Researcher: The binder covers a largely hydrophobic helix face and a neighbouring loop on an ATP-grasp domain-containing protein from Enterobacterales.

The target sequence is RSIKGREIECAVLGNDNPQASTCGEIVLNSEFYAYDTKYIDDNGAQVVVPAQIPSGVNDKIRAIAIQAYQTLGCAGMARVDVFLTADNEVVINEINTLPGFTNISMYPKLWQASGLGYTDLISRLIELALERHTANNALKTTM

The starting minibinder is MTLEEALREAFGYKFEKFKPIPYITGFVLRTRDENGDEVIVVLKNTPDGLDVYVVDSEEDIPI

The predicted pose of the binder on its target:
């Protein structure tokens, strides 16, 4: 019964065949965890990864995140932020194509919770950049 | 683990560090693309986030 619902974030990685991470949640007033939110980050928000949502809702958000990513023509990486209403409806809030990338940032945390470690994630980003470059040069060299 | 530590773990000393201005640290990897052409991967760690892209020549490297 929050004002807007729950803030859920999902990482997307890839060019033509993107994949989505498991979801995470930003919790401002954590009734569930009884945490002092000031301890968790500078804004008094708690980061929960993986988000404590039903697996069907998690899969729905992941699919929506990929669809939004592809519709907007994103490449490499993006973090898709949504609101999850009390009726489990998903509303896209924002797509961030330059997410924070420290080892405690949400984007790498989402991938680590999905089984992709920080070093492997960085290697993947390099591979994706090379892939895009090769594809772009192929188009240019025909003319 | 920092970006530098991760790169050193994955690629050793193949990356060169650069620092064009305060608060921005970057790395350069000289390699070949899928066609065998020499290219330069830039990882630019900015306050807004990490930017990873490829340039074709040394002149295009940010400092």
């Amino acid at each position: 019964r929050s004002i807007k619902g729950r803030e859920i974030e999902c990482a997307v990685l890839g060019n033509d065949n993107p994949q989505a991470s498991t979801c995470g949640e930003i919790v401002l007033n954590s009734e569930f965890y009884a945490y002092d939110t000031k301890y968790i980050d500078d804004n008094g928000a708690q980061v929960v990864v993986p988000a404590q949502i039903p697996s069907g809702v998690n899969d729905k958000i992941r699919a929506i995140a990929i669809q939004a990513y592809q519709t907007l023509g994103c490449a490499g990486m993006a973090r898709v932020d949504v609101f999850l209403t009390a009726d489990n409806e998903v509303v896209i809030n924002e797509i961030n194509t330059l997410p924070g990338f420290t080892n405690i940032s949400m984007y790498p945390k989402l991938w680590q919770a999905s089984g992709l470690g920080y070093t492997d994630l960085i290697s993947r980003l390099i591979e994706l950049a090379l892939e895009r470059h090769t594809a772009n040069n192929a188009l240019k060299t025909t003319m | 683990m920092t970006l530098e530590e991760a790169l050193r773990e994955a690629f050793g000393y193949k990356f060169e560090k650069f620092k064009p201005i305060p608060y921005i640290t970057g790395f350069v990897l000289r390699t070949r693309d899928e066609n065998g052409d020499e290219v330069i991967v830039v990882l630019k760690n900015t306050p807004d986030g990490l930017d990873v892209y490829v340039v074709d020549s040394e002149e295009d490297i940010p400092i």

How does it sit?

Modeller: Its first helix and its sheet lie against the target helix running from Y118 to H133, with one end near the loop around F101. Residues numbered above 63 here are always the target's. Every structure and outcome is a computer prediction, with nothing measured at the bench. Each step is compared with the reference, the best design so far.

Researcher: The first step is A10→E/L43→Y/G49→A/D56→F. What do those binder residues touch?

Modeller: A10 grazes target T119 and S123, L43 rests on I126, G49 skims the L98 to G100 loop, and D56 hydrogen-bonds to H133. Predicted binding is much weaker, with no reliable pose. Every side chain grows, so crowding is plausible, but no single swap can be blamed.

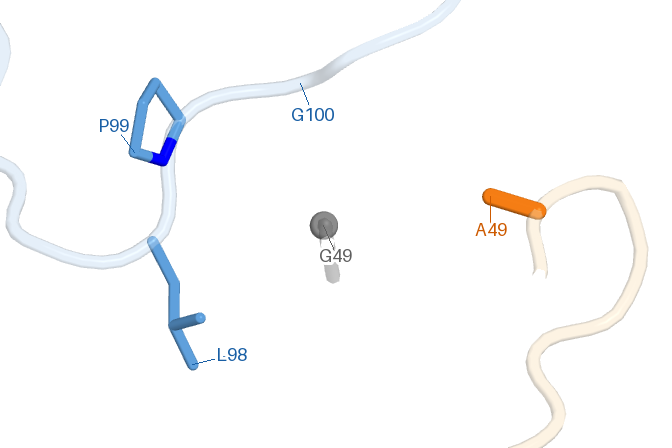
G49→A is overlaid on the reference pose near L98, P99 and G100, with the old side chain gray, the new one orange and target residues blue. The close-ups each come from a single predicted structure, whose polar contacts are dashed; the text goes by what most predictions agree on, which may be fewer bonds.

Researcher: What about A10→S/E34→D/V41→Q/V54→I? Besides A10's light contact, E34 meets target T134, V41 covers I126 and L130, and V54 covers A129, L130 and H133.

Modeller: It underperforms badly in silico, and its placement is uncertain. A polar glutamine against two hydrophobic target residues is one suspect.

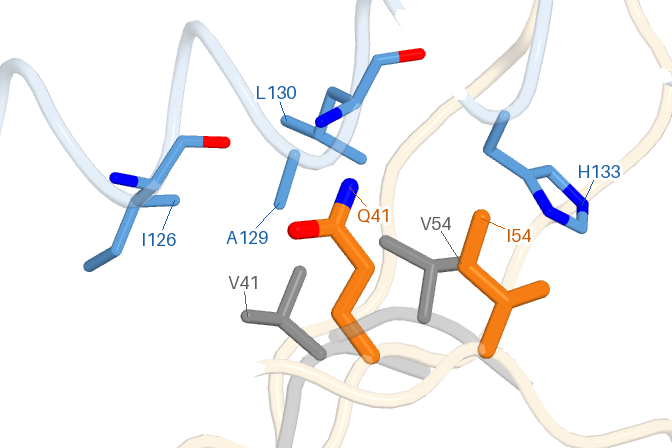
V41→Q and V54→I are overlaid on the reference pose by target I126, A129, L130 and H133.

Researcher: And A6→L/F11→I/D56→H? A6 sits against target Y118 and T119, F11 against I126, and D56 bonds to H133.

Modeller: Predicted binding is greatly reduced, leaving no trustworthy complex. Leucine may not fit alanine's space, or the aromatic ring may be missed.

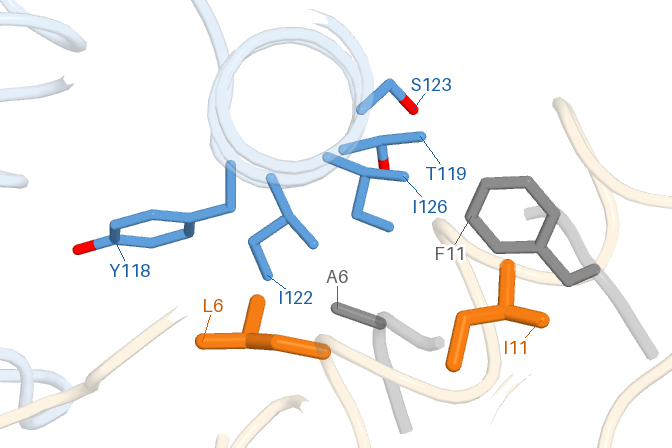
A6→L and F11→I appear with target Y118, T119, I122, S123 and I126.

Researcher: Next is D48→E, at a loop residue that only brushes target L98, P99 and G100.

Modeller: Predicted binding is stronger, so E48 enters the reference. Glutamate keeps the charge and reaches one carbon further, yet its contacts are just as faint and don't explain the gain.

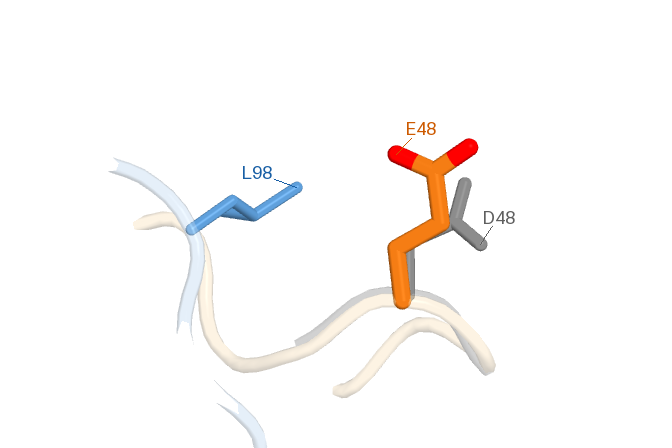
D48→E is shown beside target L98.

Researcher: What does F11→T do, where the ring lies on target I126?

Modeller: It underperforms the reference in silico. T11 hardly reaches I126, and binder A6 loses its packing on T119. A short, polar side chain probably leaves this hydrophobic spot poorly covered.

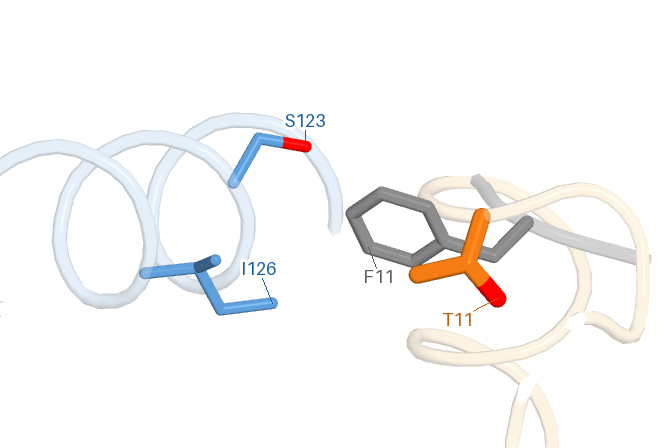
F11→T is shown with target S123 and I126.

Researcher: Take A10→I/L43→E/E48→Y/V52→A. A10 and E48 touch the target lightly, L43 contacts I126, and V52 contacts L125 and I126.

Modeller: Predicted binding is far weaker, and no pose is dependable. Putting a charge beside I126 while trimming its other neighbour could spoil the hydrophobic centre, though the swaps aren't separated.

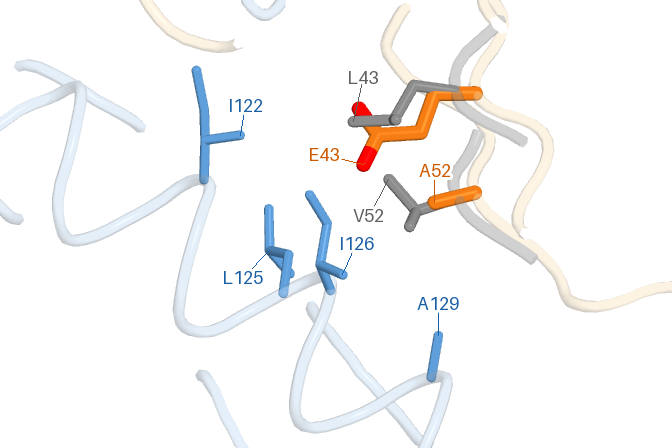
V52→A and L43→E appear among target I122, L125, I126 and A129.

Researcher: How about F11→Y/V39→L/V52→I? F11 and V52 share target I126, V52 also meets L125, and V39 barely reaches L130 and H133.

Modeller: Predicted binding is reduced. Y11 keeps I126 and L39 settles onto L130 and H133, but I52 retains only L125, and binder E34 leaves T134. The altered fit at 52 may outweigh the new packing.

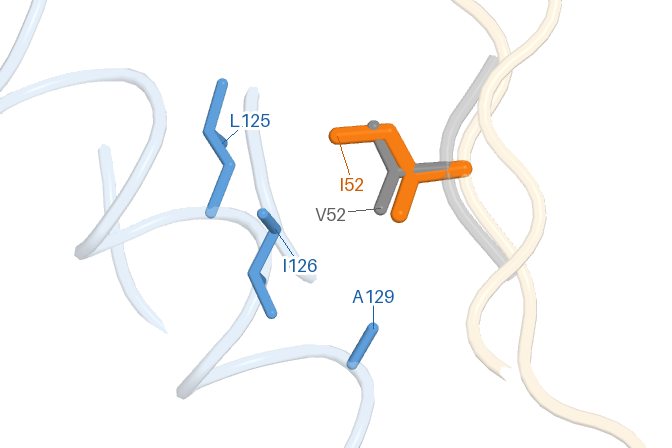
V52→I is shown with target L125, I126 and A129.

Researcher: Then L3→I/F11→Y/N45→L? L3 leans on target I122, F11 on I126, and N45 has no lasting target contact.

Modeller: This outperforms the reference in silico, and all three swaps carry forward. I3 touches Y118 as well as I122, Y11 stays on I126, and L45 still makes no steady contact. Isoleucine's branching may suit that end of the target helix, though the credit belongs to the set. Evidently tyrosine is acceptable at 11.

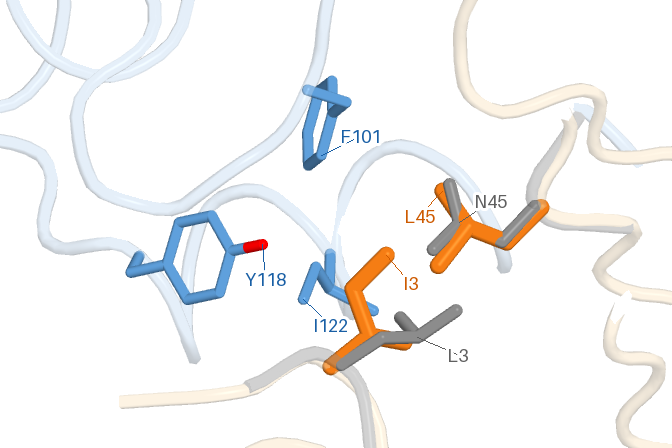
L3→I and N45→L appear with target F101, Y118 and I122.

Researcher: Consider A6→G/Y11→D/L43→Q/E48→Q. A6 contacts target Y118 and T119, Y11 and L43 contact I126, and E48 skims the loop.

Modeller: Predicted binding is much weaker, without a credible pose. Two of I126's partners become small or polar, and glycine can loosen a helix. Either could contribute.

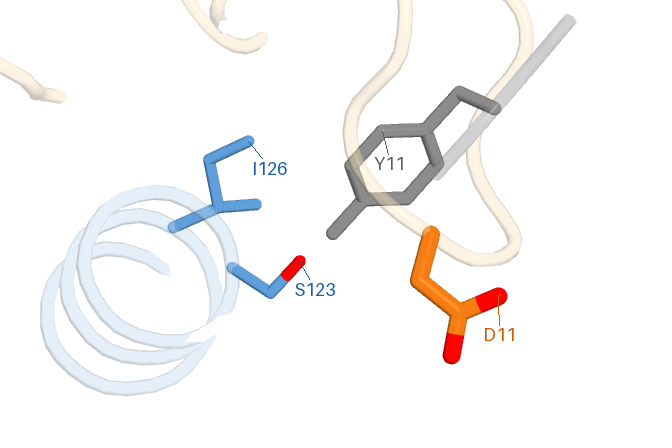
Y11→D is overlaid on the reference pose by target S123 and I126.

Researcher: And T31→A/V41→D/D56→E? T31 touches target L130, V41 spans I126 and L130, and D56 has its bond to H133.

Modeller: The variant underperforms heavily in silico and can't be placed with confidence. I suspect D41, since burying a charge against hydrocarbon is costly and aspartate suits strands poorly, but it isn't tested alone.

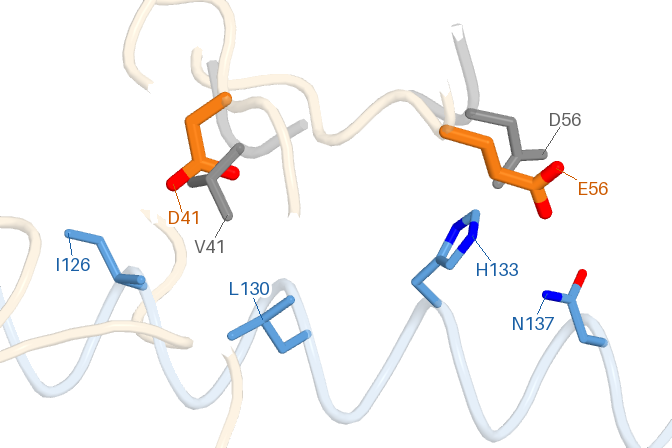
V41→D and D56→E are overlaid on the reference pose with target I126, L130, H133 and N137.

Researcher: What of T31→R/D37→N/V39→L/D56→T? T31 meets target L130, D37 has no steady partner, V39 grazes L130 and H133, and D56 bonds to H133.

Modeller: Predicted binding is improved, making this the reference. L39 packs against L130 and H133, and Y11 gains a hydrogen bond to S123. R31 only brushes L130, T56 only brushes H133, N37 stays unengaged, and E34 leaves T134. Better hydrophobic cover or shedding negative charge may help, though neither is isolated. The D56 hydrogen bond appears dispensable.

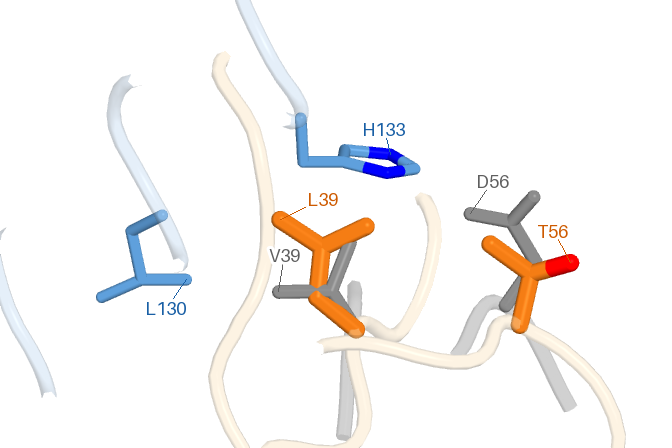
V39→L and D56→T are shown with target L130 and H133.

Researcher: Now I3→T, where isoleucine covers target Y118 and I122.

Modeller: Predicted binding is weaker. T3 hydrogen-bonds to Y118 and binder L7 picks up I122, but I3's packing goes, as does the bond from Y11 to S123. Threonine is branched too, so the likely lesson is that a polar contact doesn't replace hydrophobic bulk here.

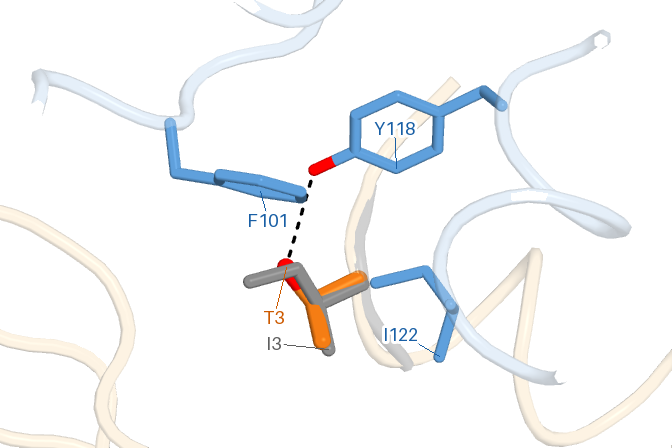
I3→T appears with target F101, Y118 and I122.

Researcher: What happens with G49→M? The glycine lightly touches the target loop from L98 to F101.

Modeller: Predicted binding is essentially unchanged, and the reference keeps G49. M49 and binder D51 lean on L98, while E48 meets T102 and forms a backbone hydrogen bond with F101. Binder L29, however, loses I126. Gains at the edge may be offset at the centre.

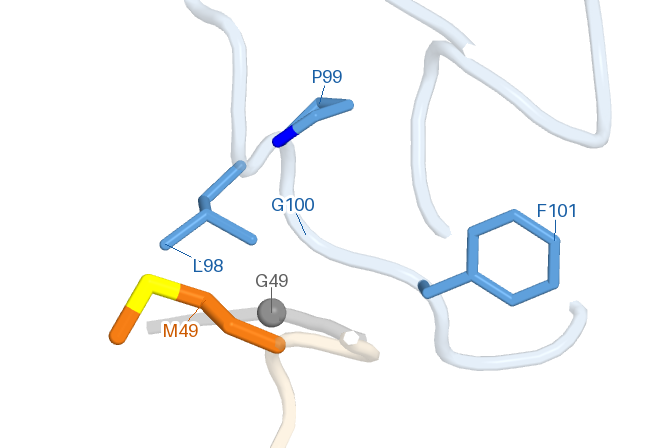
G49→M is shown along target L98, P99, G100 and F101.

Researcher: And V52→F? Valine sits on target L125 and I126, with a backbone hydrogen bond to R132.

Modeller: It underperforms in silico by a wide margin. F52 keeps L125 and I126 and reaches M77, and binder D51 meets L98, but the R132 bond is no longer seen. The ring may push the strand out of position, so touching more of the target needn't mean fitting better.

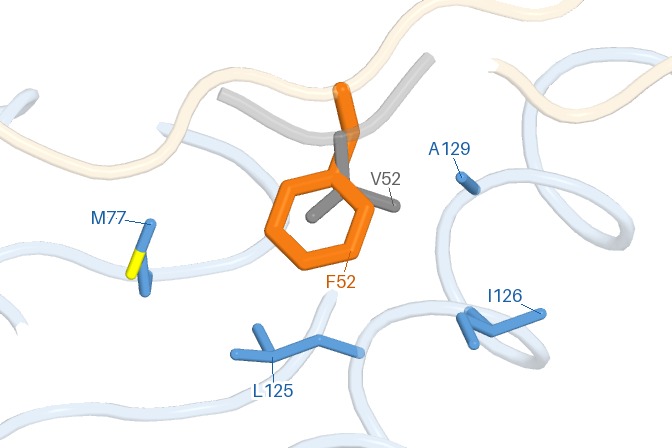
V52→F appears with target M77, L125, I126 and A129.

Researcher: How does M1→E/Y11→G/L43→D fare? M1 rests on target Y118, Y11 and L43 on I126, and Y11 bonds to S123.

Modeller: Predicted binding is sharply reduced, and no convincing pose emerges. Removing a ring and turning two hydrophobic residues acidic probably strips away too much nonpolar surface.

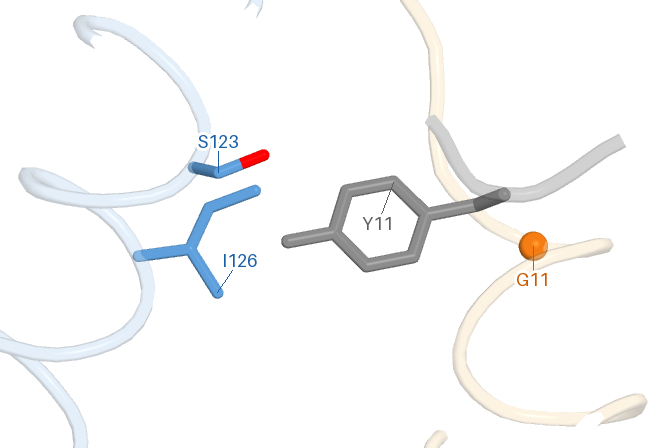
Y11→G is overlaid on the reference pose near target S123 and I126.

Researcher: Suppose I3→L/L39→V/L45→N/E48→D, restoring those starting residues. I3 covers target Y118 and I122, L39 covers L130 and H133, L45 has no steady contact, and E48 now rests on L98.

Modeller: Predicted binding is weaker. L3 loses Y118, V39 loses L130, D48 merely skims the loop, and N45 remains unengaged. Y11's bond to S123 also goes. This supports the reference residues as a group, perhaps for their extra packing.

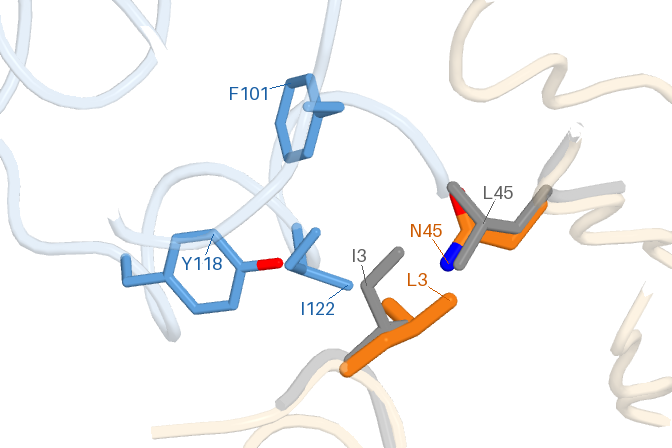
I3→L and L45→N appear with target F101, Y118 and I122.

Researcher: What about L43→V, at the leucine lying on target I126?

Modeller: Predicted binding is far weaker. V43 still touches I126, but binder L29 loses it, and Y11 loses its bond to S123. Leucine's length and shape probably organize the surrounding packing. The tyrosine, glutamate, glutamine and aspartate variants are consistent with that, though each carries other swaps.

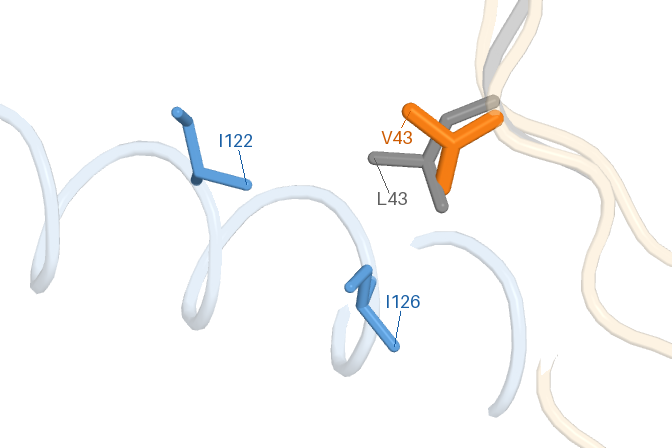
L43→V is shown with target I122 and I126.

Researcher: And I3→M/A6→T/Y11→V/Y53→W? I3 meets target Y118 and I122, A6 meets Y118 and T119, Y11 engages S123 and I126, and Y53 grazes A129.

Modeller: It underperforms substantially in silico. M3, T6 and W53 keep their partners, but V11 scarcely reaches I126 and cannot bond to S123 through its side chain. Binder M1 and E9 lose their packing on Y118 and T119. The missing ring is a likely contributor, as with threonine at 11.

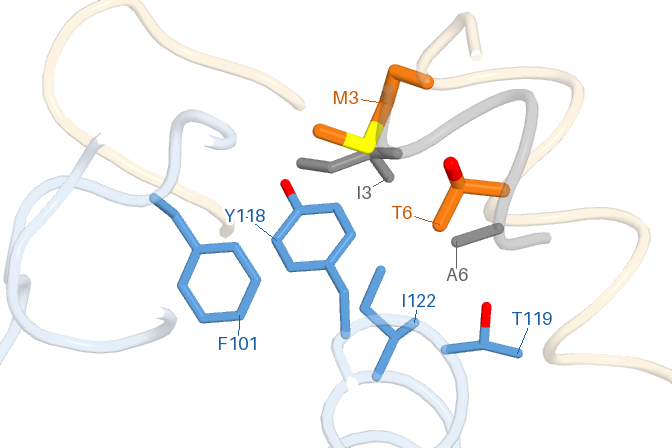
A6→T and I3→M appear with target F101, Y118, T119 and I122.

Researcher: Which design comes out best overall?

Modeller: The one with L3→I/F11→Y/T31→R/D37→N/V39→L/N45→L/D48→E/D56→T. Its predicted binding is much stronger than the start's, and its interface is modelled with confidence.

Its sequence is MTIEEALREAYGYKFEKFKPIPYITGFVLRRRDENGNELIVVLKLTPEGLDVYVVTSEEDIPI

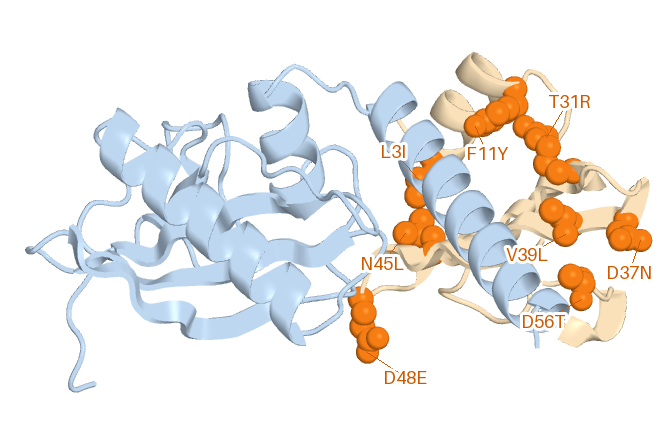
The whole final complex shows the target in pale blue and the binder in pale orange, with side chains that differ from the start as orange spheres.

Researcher: So what does this target want from a binder?

Modeller: The predictions favor a closely fitted hydrophobic cover for its helix. Target I126 is central, surrounded by binder Y11, L29, V41, L43 and V52. Position 11 suits an aromatic ring, with tyrosine also able to bond to S123. Position 43 suits leucine, and 52 a compact valine whose backbone bonds to R132.

At one end, target Y118, T119 and I122 take M1, a hydrophobic I3, a small A6 and a hydrogen bond from E9. At the other, L39 and V54 cover L130 and H133. Along the target loop, L50 meets F101, and glutamate is favored over aspartate at 48.

The predictions argue against shrinking 11 or 43, enlarging 52, or making 3 polar. Polar or charged residues at 41 and 43 also look unfavorable, though that evidence comes only from combined swaps.